Target, a TolC family protein from an Acidobacteriota bacterium: MAGLRNEISLKESVATLEILNAKDEHSKPLYSNETARNAAINLALAANPEYQELDRKLAAIEMERAQGYAALERLRGEFKLYLLDRQQALAMVRDSVLA

Starting design, a 93-residue minibinder: SGEIPERTEQMLKGVRILRRAAREDGQPPSVQRANARAYDVLERVLRLLRRDPEAHGEAIRILERYLAEDGNLPVHRAAAENLIALNRRALAS

Predicted starting complex, target first:
Amino acid sequence: MAGLRNEISLKESVATLEILNAKDEHSKPLYSNETARNAAINLALAANPEYQELDRKLAAIEMERAQGYAALERLRGEFKLYLLDRQQALAMVRDSVLA
Amino acid sequence: SGEIPERTEQMLKGVRILRRAAREDGQPPSVQRANARAYDVLERVLRLLRRDPEAHGEAIRILERYLAEDGNLPVHRAAAENLIALNRRALAS
């Protein structure tokens, strides 16, 4: 979670710095524009086995969290429907008394 | 292994973007040759793995042959070494 996100962010920063500092044999920047730099960073991260394992772990944790929030929302919806059903029943009793 | 075909396509797109950018930048001929060699070997390996996701041994051999050649830029050598490590992990699992 927080430690995992920090480790992922560190690896992304290291890859970015490596690409920004990458030089050709004449000491000129190898990646001269933002599109090339972004493609190079994405390729480096996709090829990095340690990064891929961390990214996979984070995705699994986020999936579990999303499933938990979905379960809570279902419970809230069920309770809301129960309350509306009780209010409707009470209103029907009141209407029959007035008649 | 279901994730490997999608990652392979993403990496192929990245290689193609880099190849196009290198052609458009007007870099010196020696840099153009180093770029071409690197992108050729990466694309060759990625096309192999797209066709046969279990061809990890052949992918490693292609990358090792590339690394044995002179004139490769450090950033390109690092990419090849990372891909070798990815394929070795796949063989071990």

Every structure here, and every gain, loss or lack of change in binding, is a computed estimate and not a measurement.

## Mutant 1: G26P

Binder G26 sits in a loop and makes no lasting contact with the target. Logged G26P: predicted affinity worsens. The mutant cannot be placed on the target with confidence. Proline restricts the backbone and may reshape the loop, but no lost contact explains the drop.

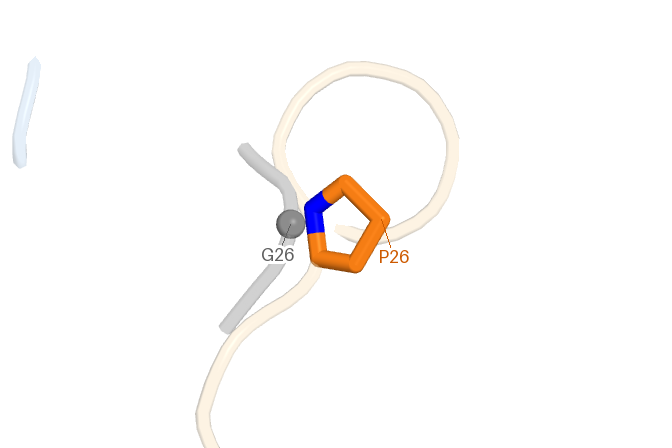
G26P overlaid on the working design's pose, with the old side chain gray, the new one orange, and no target residue (blue in close-ups) near enough to draw. The close-ups each come from a single predicted structure, whose polar contacts are dashed; a bond that most other predictions lack is treated as absent in the text.

## Mutant 2: Q27A

Binder Q27, in the same loop, hydrogen-bonds to the backbone of target L30. Q27A against the working design: a large predicted advantage to the working design. No reliable binding mode emerges. Alanine's side chain cannot hydrogen-bond, so the loop probably loses an anchor.

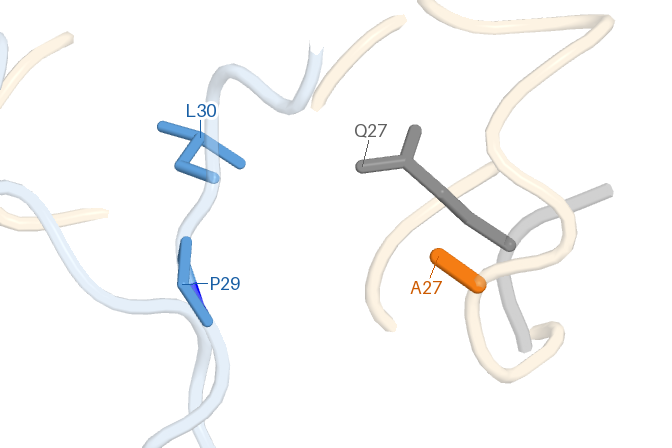
Q27A overlaid on the working design's pose, beside target P29 and L30.

## Mutant 3: N82G

Binder N82, on helix 4, rests against target A47. In silico, N82G should lower affinity sharply. The modelled complex is too uncertain to read contacts from. Glycine removes the side chain and tends to loosen helices, which this version of the interface may be unable to absorb.

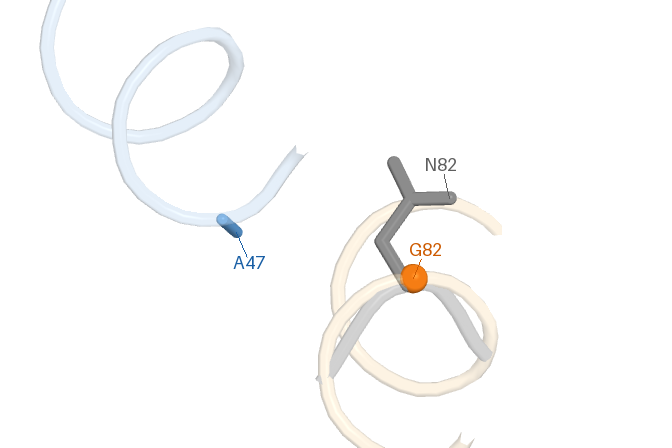
N82G overlaid on the working design's pose, beside target A47.

## Mutant 4: G26P + N82G

This mutant pairs the substitution at binder G26, which has no stable target contact, with that at N82, which touches target A47. It is predicted to bind less tightly than the working design. Its placement is again uncertain, and no contacts explain why the loss is milder than with N82G alone.

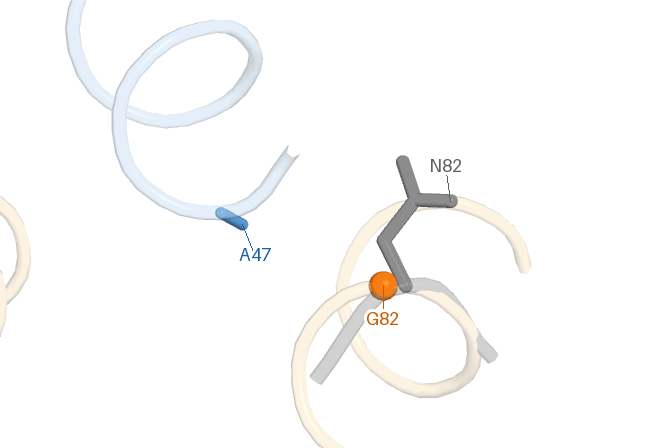
The N82G substitution of the pair, overlaid on the working design's pose near target A47.

## Mutant 5: R7Q

Binder R7, on helix 1, lies against target A46 and Q52 and hydrogen-bonds to Q52. Logged R7Q: computed affinity falls steeply. The mutant finds no convincing position on the target. Glutamine can hydrogen-bond, but it is shorter and uncharged, and may fail to reach both partners.

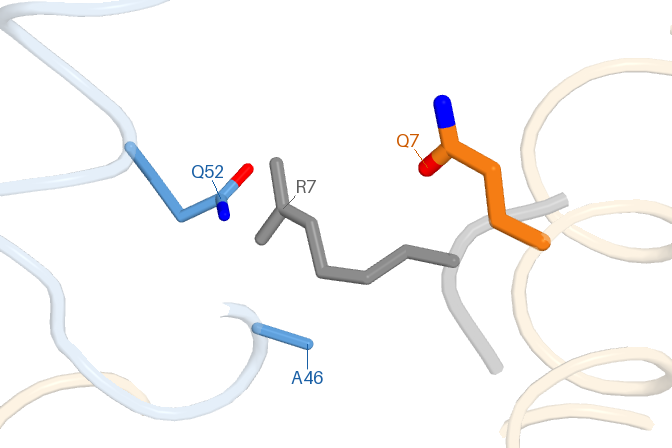
R7Q overlaid on the working design's pose, with target A46 and Q52.

## Mutant 6: V31R

Binder V31, on helix 2, touches target D24. V31R against the working design: the prediction strongly favors the working design. No dependable complex results. Arginine could in principle pair with target D24 or E25, but its bulk may crowd that loop, which also carries the positively charged K28.

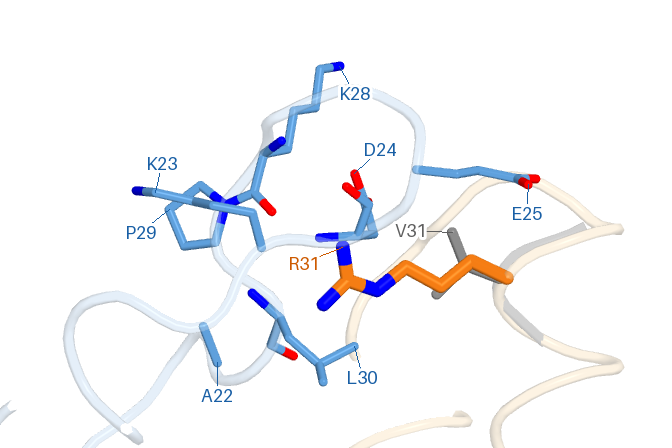
V31R overlaid on the working design's pose, among target A22, K23, D24, E25, K28, P29 and L30.

## Mutant 7: L83F

Binder L83, on helix 4, sits against target A47. In silico, L83F should reduce affinity greatly. How the mutant would dock is unresolved. Phenylalanine keeps the site hydrophobic, so shape is the likelier problem: a rigid ring may hold the helices apart.

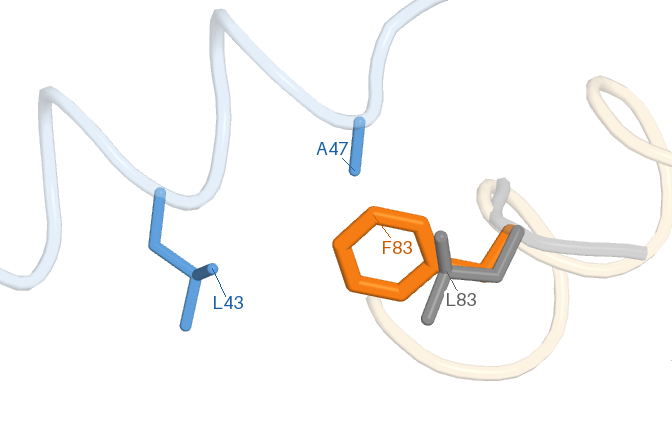
L83F overlaid on the working design's pose, near target L43 and A47.

## Mutant 8: L18V + A85S

Binder L18, on helix 1, nestles among target Y31, A36, A39 and A40, while binder A85, on helix 4, only grazes target P49. The double mutant is expected to bind far less tightly than the working design. It yields no trustworthy arrangement. Valine may underfill the hydrophobic patch and serine adds polarity beside a proline, but their effects cannot be separated.

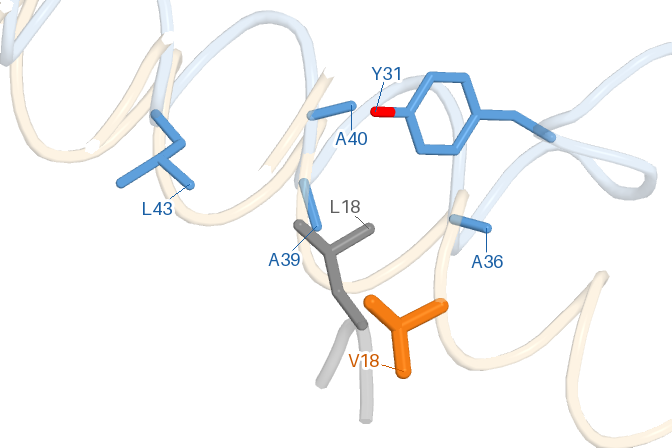
The L18V substitution of the pair, overlaid on the working design's pose with target Y31, A36, A39, A40 and L43.

## Mutant 9: N82D

Binder N82, next to target A47, now becomes aspartate. Logged N82D: predicted affinity is much worse. The binder's position is left in doubt. Aspartate is about the size of asparagine, so the cost may come from a negative charge against a nonpolar surface.

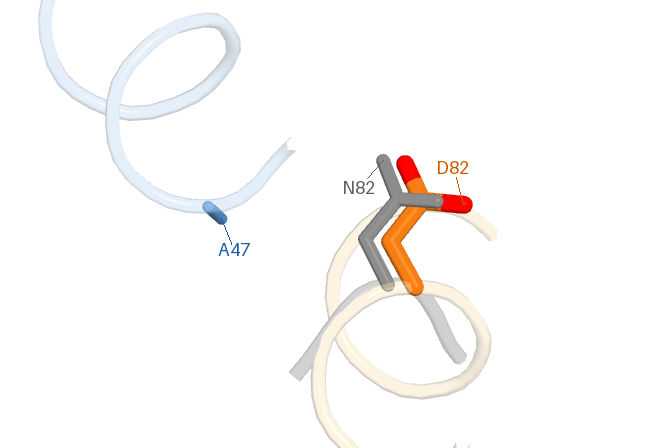
N82D overlaid on the working design's pose, next to target A47.

## Mutant 10: V15L

Binder V15, on helix 1, contacts target L43. V15L against the working design: the working design leads by a wide computed margin. No well-defined complex forms in the model. Leucine is longer and branches farther out, which may spoil a close fit.

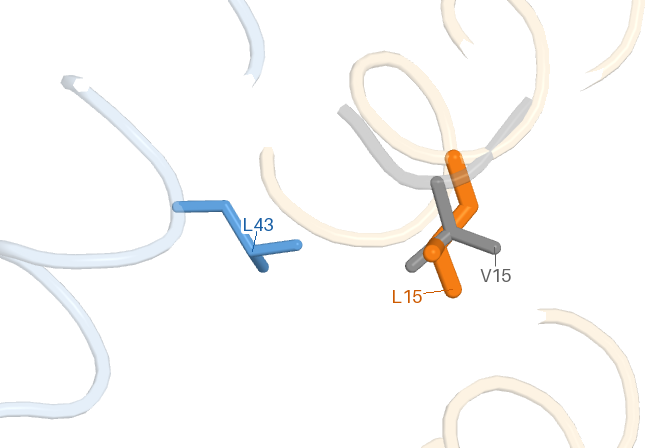
V15L overlaid on the working design's pose, facing target L43.

## Mutant 11: I17K

Binder I17, on helix 1, covers target A39. In silico, I17K should weaken binding substantially. The mutant has no credible docking position. Lysine probably serves poorly here because an alanine offers its charge no partner.

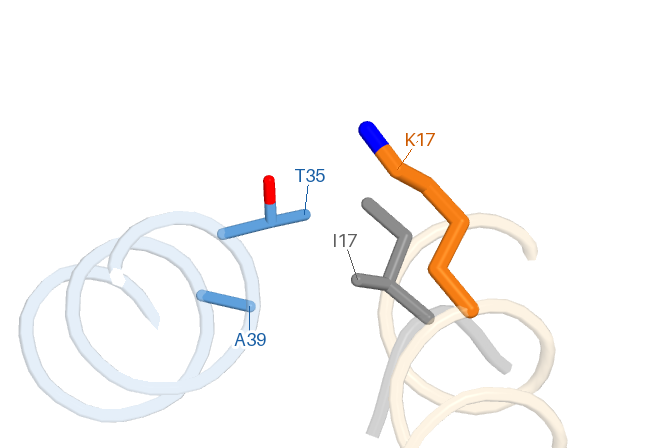
I17K overlaid on the working design's pose, with target T35 and A39.

## Mutant 12: E3K

Binder E3, in the N-terminal loop, has no persistent target contact. The E3K mutant is predicted to bind much less tightly than the working design. Its orientation on the target is uncertain. The contacts do not explain this, although the reversed charge might be repelled by nearby target R56.

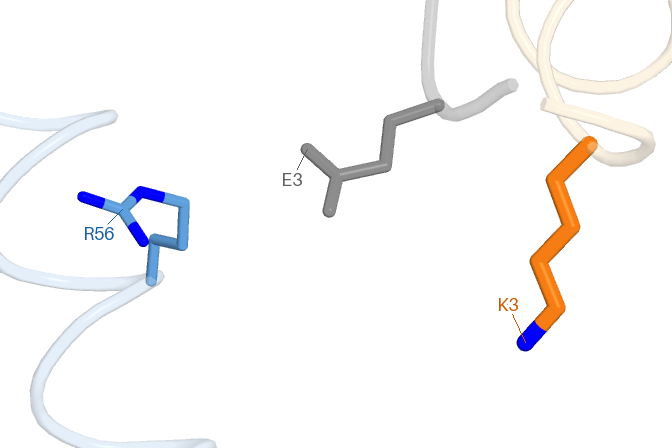
E3K overlaid on the working design's pose, near target R56.

## Mutant 13: R7K

Binder R7, which touches target A46 and hydrogen-bonds to Q52, now becomes lysine. Logged R7K: modelled affinity drops heavily. The complex cannot be modelled reliably. Lysine keeps the charge yet fares poorly, as glutamine does, suggesting that arginine's reach and flat, hydrogen-bonding guanidinium group matter.

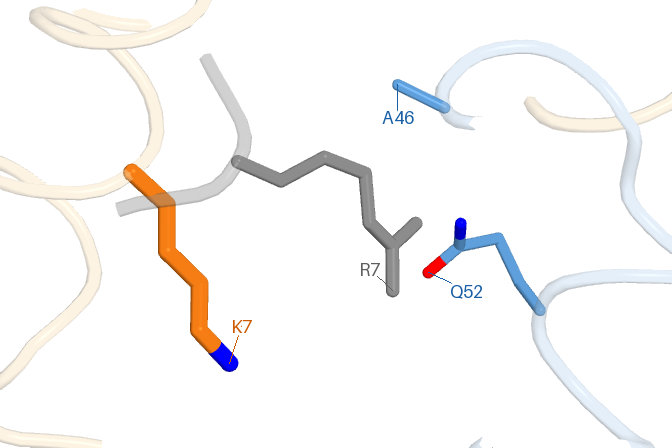
R7K overlaid on the working design's pose, beside target A46 and Q52.

## Mutant 14: G26P + A79M

Neither binder G26, in the loop, nor A79, on helix 4, keeps a regular contact with the target. G26P + A79M against the working design: a large predicted advantage to the mutant, which becomes the working design.

P26 still has no consistent partner, but M79 settles onto target L43 and A44. Its long, flexible, nonpolar side chain plausibly fills a space that alanine leaves empty. Since G26P alone is unfavorable, methionine is the likelier source of the gain. A79M is not tried alone, however, and the two may cooperate.

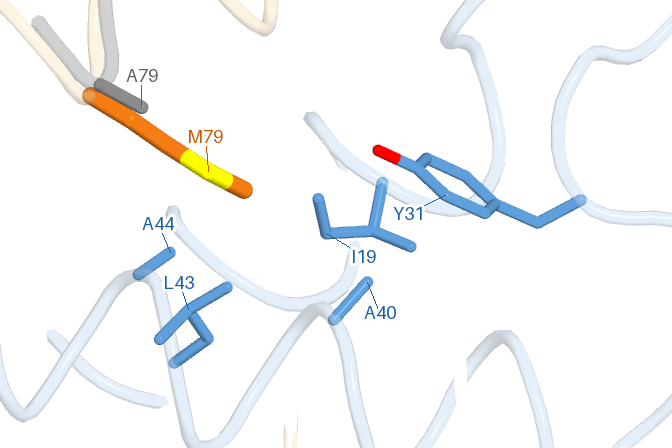
A79M with target I19, Y31, A40, L43 and A44.

## Mutant 15: N82G

In the working design, which now carries P26 and M79, binder N82 touches target A47, N48 and P49. In silico, N82G should raise affinity, and it is carried forward.

G82 only brushes target A47 and P49, while binder A85 gains a contact with P49. Removing the side chain may let helix 4 lie closer to the target. The same substitution is unfavorable in mutants 3 and 4, the latter already containing P26, so the benefit appears to depend on M79. Perhaps methionine secures the helix enough to make asparagine dispensable.

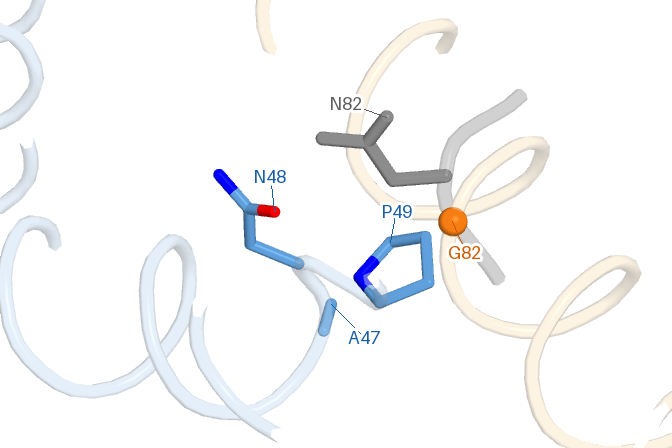
N82G with target A47, N48 and P49.

## Mutant 16: Q27H

Binder Q27 still hydrogen-bonds to the backbone of target L30. The Q27H mutant is predicted to bind more tightly than the working design, and takes its place.

H27 instead hydrogen-bonds to target D24 and lies against D24, K28 and L30. Its neighbors gain contacts too: binder D25 forms a salt bridge with target K28, the backbone of binder P26 hydrogen-bonds to K28, and binder P28 meets target D24. Binder V31 loses its contact with D24. Unlike alanine, histidine offers both a polar group and a flat packing surface, which probably draws the two loops together.

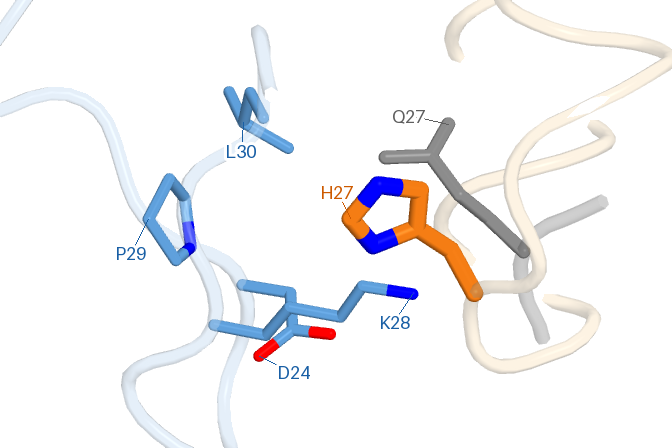
Q27H with target D24, K28, P29 and L30.

## The resulting design

The best design overall is mutant 16, carrying G26P + Q27H + A79M + N82G. Its interface is modelled with confidence, and it is predicted to bind far better than the starting design.

Final sequence: SGEIPERTEQMLKGVRILRRAAREDPHPPSVQRANARAYDVLERVLRLLRRDPEAHGEAIRILERYLAEDGNLPVHRAMAEGLIALNRRALAS

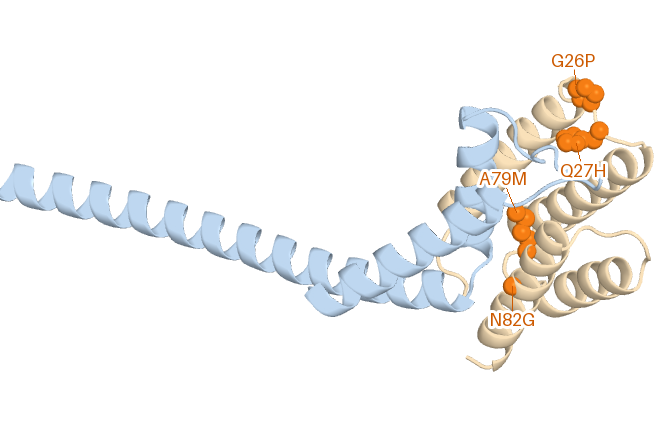
The whole final complex, with the target pale blue, the binder pale orange, and side chains that differ from the start as orange spheres.

## What this target wants

The predictions favor closely fitted nonpolar side chains over the target's alanine-rich helical face. Binder M11, V15, I17 and L18 cover the stretch from target Y31 to A47. On helix 4, M79 reaches target L43 and A44, while L83, A85 and L86 cover A47 and P49. Glycine at binder position 82 is favored only in the design that already has M79.

Around that patch, the predictions favor specific polar contacts. At one end, binder R7 hydrogen-bonds to target Q52, and binder R89 to the backbone of target P49. At the other, the target loop from D24 to S32 suits an acidic residue at binder 25, a hydrogen-bonding ring at 27 and a small polar residue at 30. Several contact residues, including binder M11, D25, S30, L86 and R89, are never varied, so their roles rest on modelled contacts alone.

The predictions disfavor extra bulk at binder 15 and 83, lysine at 3 and 17, arginine at 31, aspartate at 82, alanine at 27, and glutamine or lysine in place of R7. These losses all come from the starting design and leave no reliable structure, so their causes remain tentative. As N82G shows, a substitution disfavored there can be favored once a nearby position changes.